User: What is the target here, and where does the binder sit?

Target sequence: MSEIYMTRETIDKLREELTYLKGKKRREISKAIGNARELGDLKENAEYHAAREEQGFVEARIKVLEDKLSRATVMDKEKFPDDTVCIGVKVTLRDLNKGTEVEYTLVDMVEANFAERKIATTTPIAQGLMGKKVGDIAEIRVPVGILKYEIIRIVRE

Starting binder: MTLEEKLYFIDSDDKELLNKFLKRAVEGDFNLETAVKILKKYFKENENMKEIVKHLEEILEKFKEDEDIDEDELKEKIKEIVKEIEEFN

Backbone model:
């Protein structure tokens, strides 16, 4: 299992969500399922089926959050040399397949915003860029092939 | 921007959760429209996931407006999306 680097703020937010899901939300869903059972035929009860599906989603989300938090390591920029891609840098990339340039800022997941070109470090693109230097080529596997980015510039802000 | 390109920018755990949930819907256990509403509810504060959910909503709207497209075609389209998600990473 690989470590997941997160800011303290992200860890706290995920813990808050986990506490809410395991407590209040889980109880609300269990109550909704119980109420729906009192209406009779469970196979034709749309309210019951929707509550059961939401229950499945919530339980899966809980497992994801528990796994993430068990693997979480507080972000430590000192583990990344100053001339490498890490959280907080702005990188300029050349897309070798399209011949275009794109710029991303690598951020914590709670700060991610595609419209502002801020990508979370947990994304496949950011993971493929992590630790690279100017001149390196990152190859990132996707269903349609391999994205090839050349790192042109790294700016620490 | 295609759905595939939007998937480049979401958390892999969110991607896996999305994929599993959509898979259940297309396998006939659950209404796809209701599934998308649940996804919207739980991802409303995730900027990149909101874009994915919006894309799914647009697909549903187009299939509803085109009475010549049946549910099997909609399910096959969503199955292709699930397959792409499974192959990405």

Advisor: The target is GreA, a bacterial transcription elongation factor. The 89-residue minibinder covers a helical stretch of it, including E53, E54, F57 and K68, and neighbouring strands and loops around F114, T122 and V144. All structures and outcomes here are computed, not measured in a lab.

User: Does swapping the binder's F to Y at position 9 and F to Y at position 88 improve affinity?

Advisor: No, predicted affinity is about equal, so the starting design stays. In helix 1, Y9 keeps the target's Y104, F114 and I119, trading I125 for a hydrogen bond to R117. In helix 5, Y88 rests on the target's V144 instead of P124, V142 and P143.

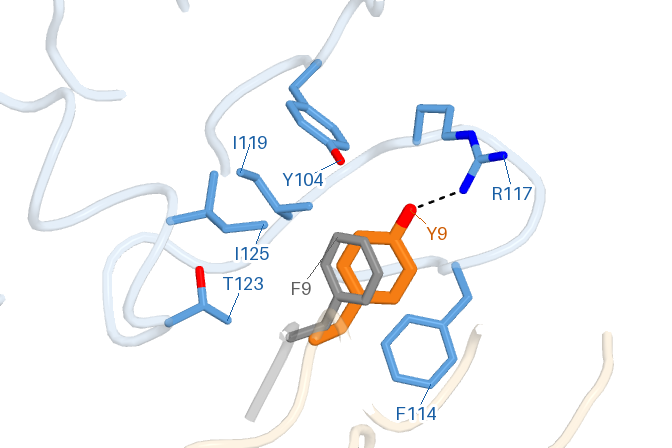
F to Y at position 9 near the target's Y104, F114 and R117, with the old side chain gray, the new one orange and the target blue. Each close-up shows one of several predicted models, with close polar atoms joined by dashes; the description keeps to bonds found in a majority of the models.

User: Is binding gained or reduced with D to M at position 11 and F to M at position 88?

Advisor: Greatly reduced, by prediction, with no reliable placement of the binder. Its loop residue D11 forms a salt bridge with the target's K68 and a hydrogen bond to T122. Methionine cannot replace that acid, but the aromatic ring at 88 goes too, so either swap may be responsible.

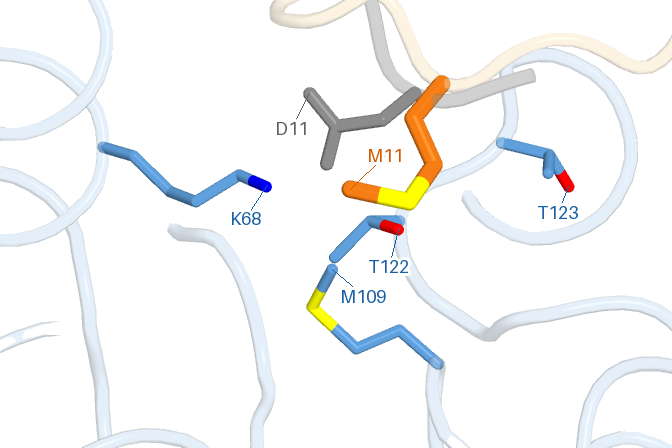
D to M at position 11, with the target's K68, M109 and T122.

User: Are E to A at position 5 and Y to Q at position 42 worth it?

Advisor: Probably not; binding is predicted to fall. A5 loses the salt bridge to the target's K98. In helix 3, Y42 lies against the target's E54, F57 and V58 and hydrogen-bonds to E54, whereas Q42 retains only F57. Both losses could matter.

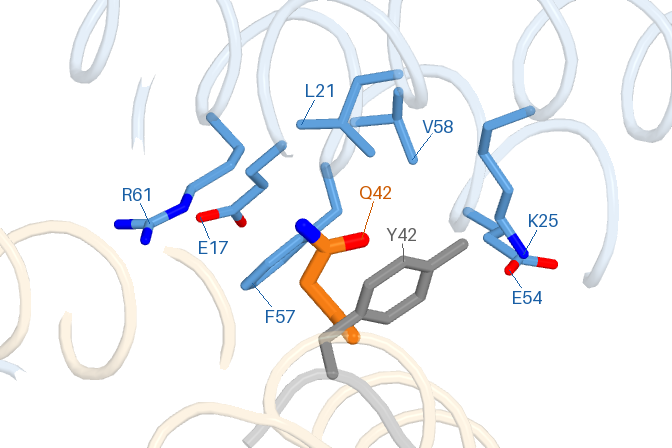
Y to Q at position 42, with the target's E54, F57 and V58.

User: Does N to P at position 48 make a better binder?

Advisor: Yes, the prediction says so, and this becomes the best design so far. In helix 4, N48 hydrogen-bonds to the backbone of the target's F114; P48 instead nestles against A112. The binder's F9 also gains the target's R117, though E5 loses K98. Proline may help by stiffening the start of the helix.

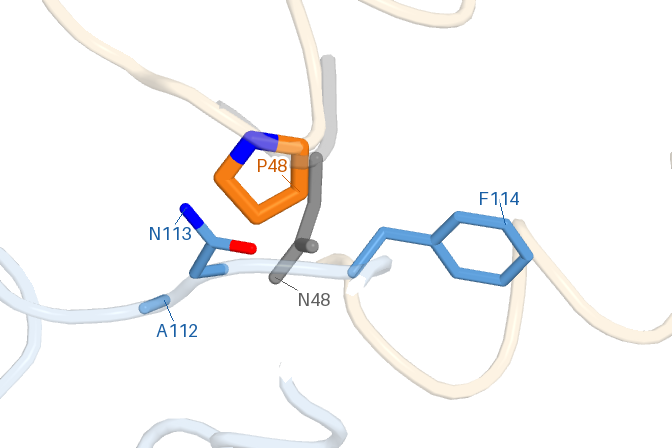
N to P at position 48, with the target's A112, N113 and F114.

User: Do K to V at position 6 and S to M at position 12 raise affinity?

Advisor: No, modelled affinity is about equal, and neither is kept. V6 gives up the target's F114, while M12 reaches P143 where serine only grazes P124. The binder shifts position, and its gains and losses apparently cancel.

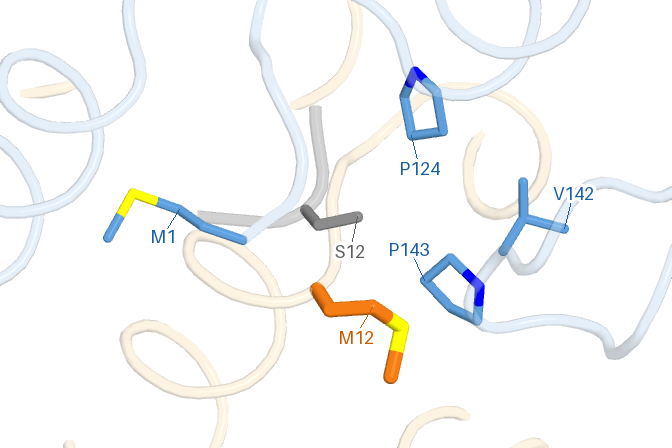
S to M at position 12, with the target's P124, V142 and P143.

User: Is binding gained or reduced with Y to F at position 42 and E to Q at position 45?

Advisor: Reduced, according to the prediction. F42 still covers the target's E54, F57 and V58 and trades K25 for L21, but has no hydroxyl to bond with E54. The binder's E45 only brushes the target's K13, so the missing hydroxyl is the likelier cause, though it is not isolated.

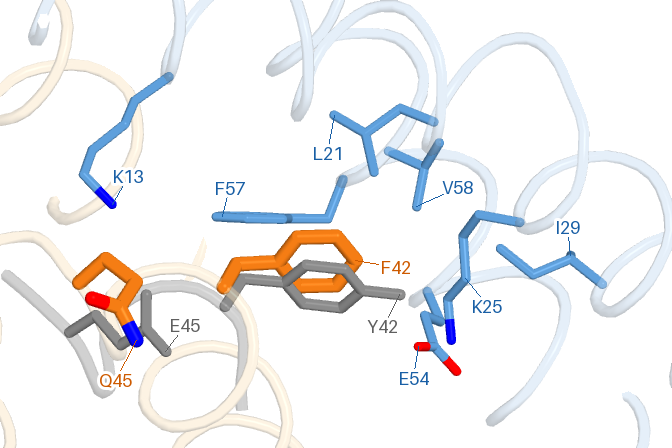
Y to F at position 42 and E to Q at position 45, with the target's K13, E54 and F57.

User: Is D to Y at position 11 worth it?

Advisor: Probably not; predicted binding falls sharply, and the binder has no dependable placement. This lone swap removes the acid linking it to the target's K68 and T122, which suggests a bulky neutral ring cannot do that job.

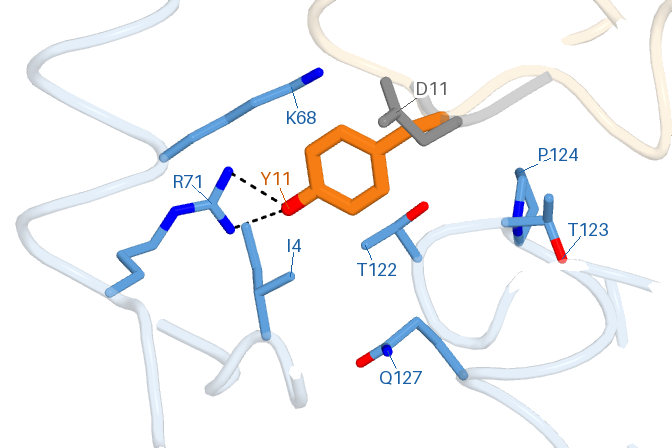
D to Y at position 11, with the target's K68, R71 and T122.

User: Do Y to L at position 8 and T to N at position 34 make a better binder?

Advisor: Yes, as modelled, and both join the best design so far. L8 drops the target's V142 but keeps I125 and L147, adding a backbone hydrogen bond with I125. In helix 3, N34 stays against the target's A50 and adds a hydrogen bond to E53, as does the backbone of the binder's N31. Either swap could carry the gain.

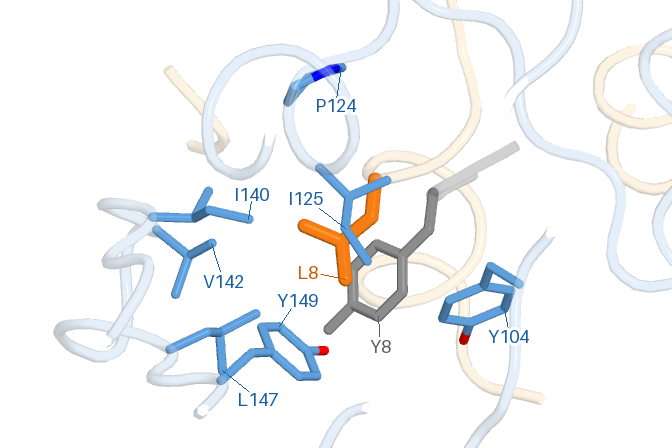
Y to L at position 8, with the target's I125, V142 and L147.

User: Does affinity improve with L to A at position 8, F to Y at position 43 and H to R at position 55?

Advisor: No, predicted affinity is poorer. A8 scarcely reaches the target's I125, losing the backbone bond and L147. Y43 still meets the target's F57, and position 55 makes no lasting contact either way. Alanine is probably too small for the hydrophobic patch, though the swaps come together.

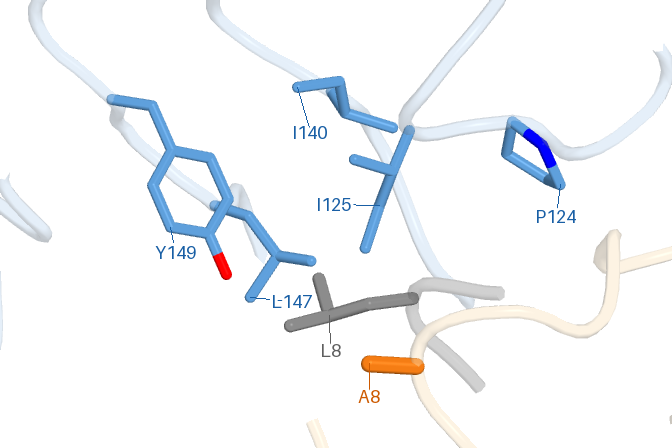
L to A at position 8, with the target's I125 and L147.

User: Is binding gained or reduced with R to E at position 24?

Advisor: Neither; it is predicted to stay much the same, so R24 remains. In the best design so far, this helix 2 arginine merely skims the target's G56, and glutamate makes no lasting contact. Its charge seems to matter little.

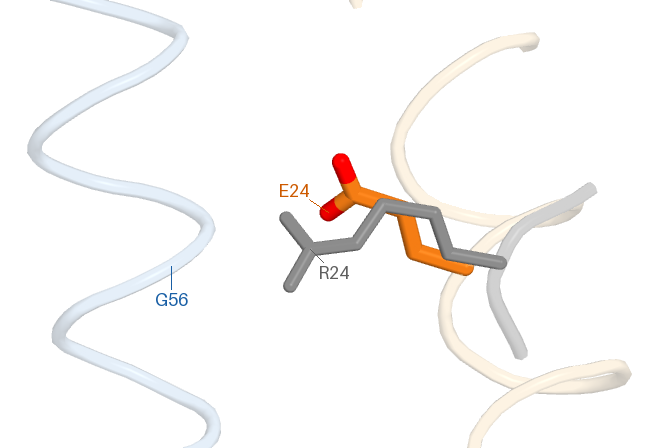
R to E at position 24, with the target's G56.

User: What about D to E at position 11 and E to K at position 87? Worth it?

Advisor: Not for binding; no real change is expected, and neither is kept. E11 preserves the links to the target's K68 and T122 and also touches M109, so a longer acid seems acceptable. In helix 5, K87 moves from the target's P143 to V144, forming a backbone hydrogen bond.

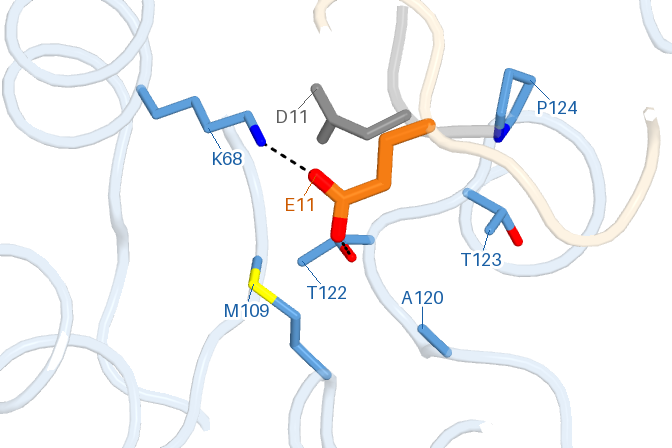
D to E at position 11, with the target's K68, M109 and T122.

User: Do M to S at position 1 and E to V at position 87 make a better binder?

Advisor: Yes, by prediction, and both carry forward. Position 1 has no stable contact before or after. V87 leaves the target's P143 to lie against V144 and bond with its backbone, while the binder's F9 gains N113 and K118. Lysine makes that backbone bond too, so valine's hydrophobic fit may be the difference, though S1 could contribute.

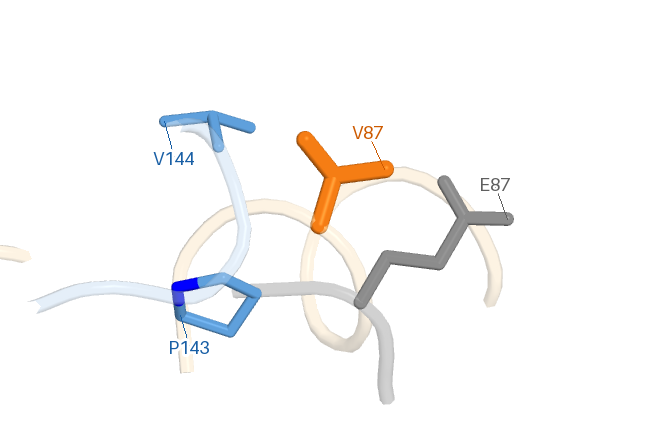
E to V at position 87, with the target's P143 and V144.

User: Do E to I at position 5 and S to K at position 12 give better affinity?

Advisor: No, computed affinity is poorer. E5 rests on the target's F114, whereas I5 only grazes K98, and K12 loses serine's faint touch on P124. The binder's F9 also loses the target's N113, R117 and K118, perhaps outweighing gains elsewhere.

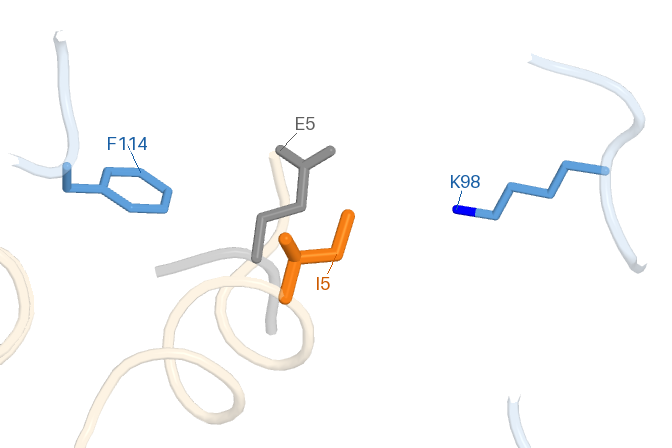
E to I at position 5, with the target's K98 and F114.

User: Is binding gained or reduced with S to K at position 12 and I to A at position 38?

Advisor: Much reduced, the prediction says. In helix 3, I38 spans the target's E53, E54 and F57, but A38 reaches only F57. K12 again has no stable contact, and the binder's L17 loses the target's V64. Thinner packing along the target helix may explain the drop.

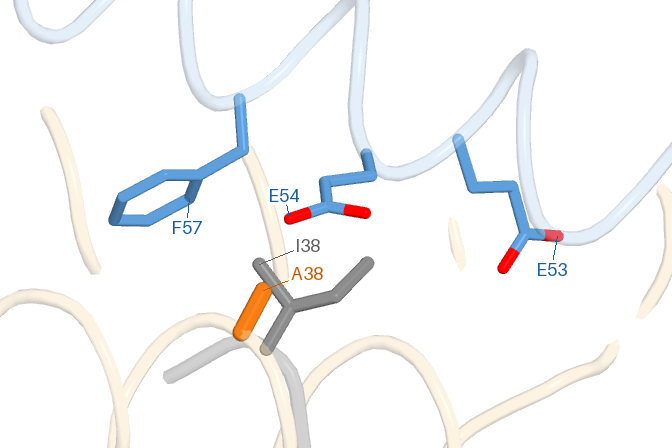
I to A at position 38, with the target's E53, E54 and F57.

User: Are N to H at position 31, A to L at position 35 and I to A at position 38 worth it?

Advisor: Probably, yes. A gain in binding is predicted, making this the best design so far. H31 keeps the loop's backbone bond to the target's E53 and adds another hydrogen bond and close packing there. L35 reaches the target's F57, where alanine only brushes E53. A38 again touches just F57, while the binder's F21 gains the target's G56 and A60. Leucine may supply the bulk lost at 38, but no single swap can take the credit.

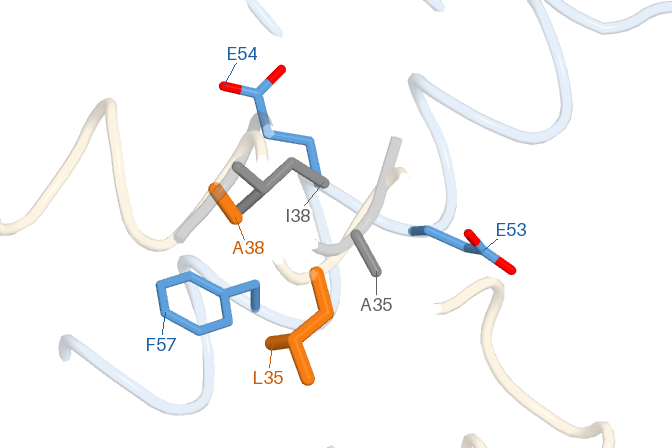
I to A at position 38 and A to L at position 35, with the target's E53, E54 and F57.

User: Does D to Y at position 11 make this version a better binder?

Advisor: No, a far worse one by prediction, with no trustworthy placement. The changes elsewhere apparently cannot make up for losing the acid's hold on the target's K68 and T122.

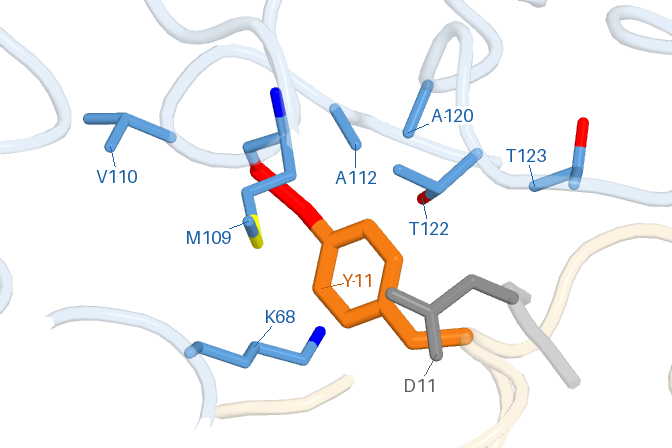
D to Y at position 11, with the target's K68, M109 and T122.

User: Does S to K at position 12 alone improve affinity?

Advisor: No, predicted affinity is about equal, so serine stays. A faint contact with the target's P124 becomes one with T122. This suggests lysine alone does not explain the earlier drops, although the surrounding design differs.

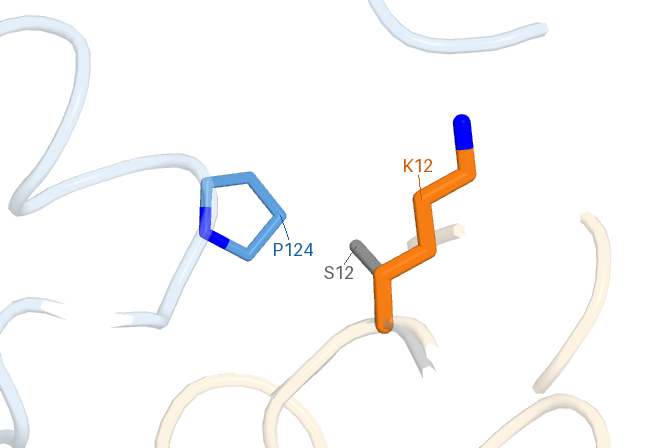
S to K at position 12, with the target's P124.

User: Which design is best overall?

Advisor: The variant that brings in H31, L35 and A38, on top of S1, L8, N34, P48 and V87. It is predicted to bind far better than the start, with a confidently modelled interface.

Final binder: STLEEKLLFIDSDDKELLNKFLKRAVEGDFHLENLVKALKKYFKENEPMKEIVKHLEEILEKFKEDEDIDEDELKEKIKEIVKEIEVFN

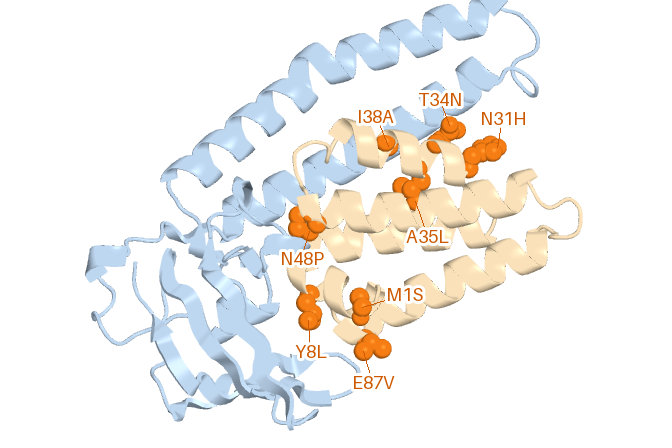
The final complex, with the target pale blue, the binder pale orange and side chains that differ from the start as orange spheres.

User: So what does this target want from a binder?

Advisor: The predictions favor an acid at binder position 11, facing the target's K68 and T122. They favor hydrophobic cover for the target's F57, here from L17, F21, L35, L39, Y42 and F43, with tyrosine at 42 also bonding to E54. Hydrogen-bonding side chains at 31 and 34 suit the target's E53.

Elsewhere, they favor an aromatic ring at 9 by the target's F114, leucine at 8 against I125, proline at 48 against A112 and valine at 87 against V144. Apart from proline, the kept swaps come in groups, so their individual value is uncertain. Binder positions 12 and 24 look tolerant.

The predictions argue most clearly against a bulky neutral residue at 11, and more tentatively against alanine at 8, replacing the tyrosine at 42, or shrinking 38 without adding bulk nearby.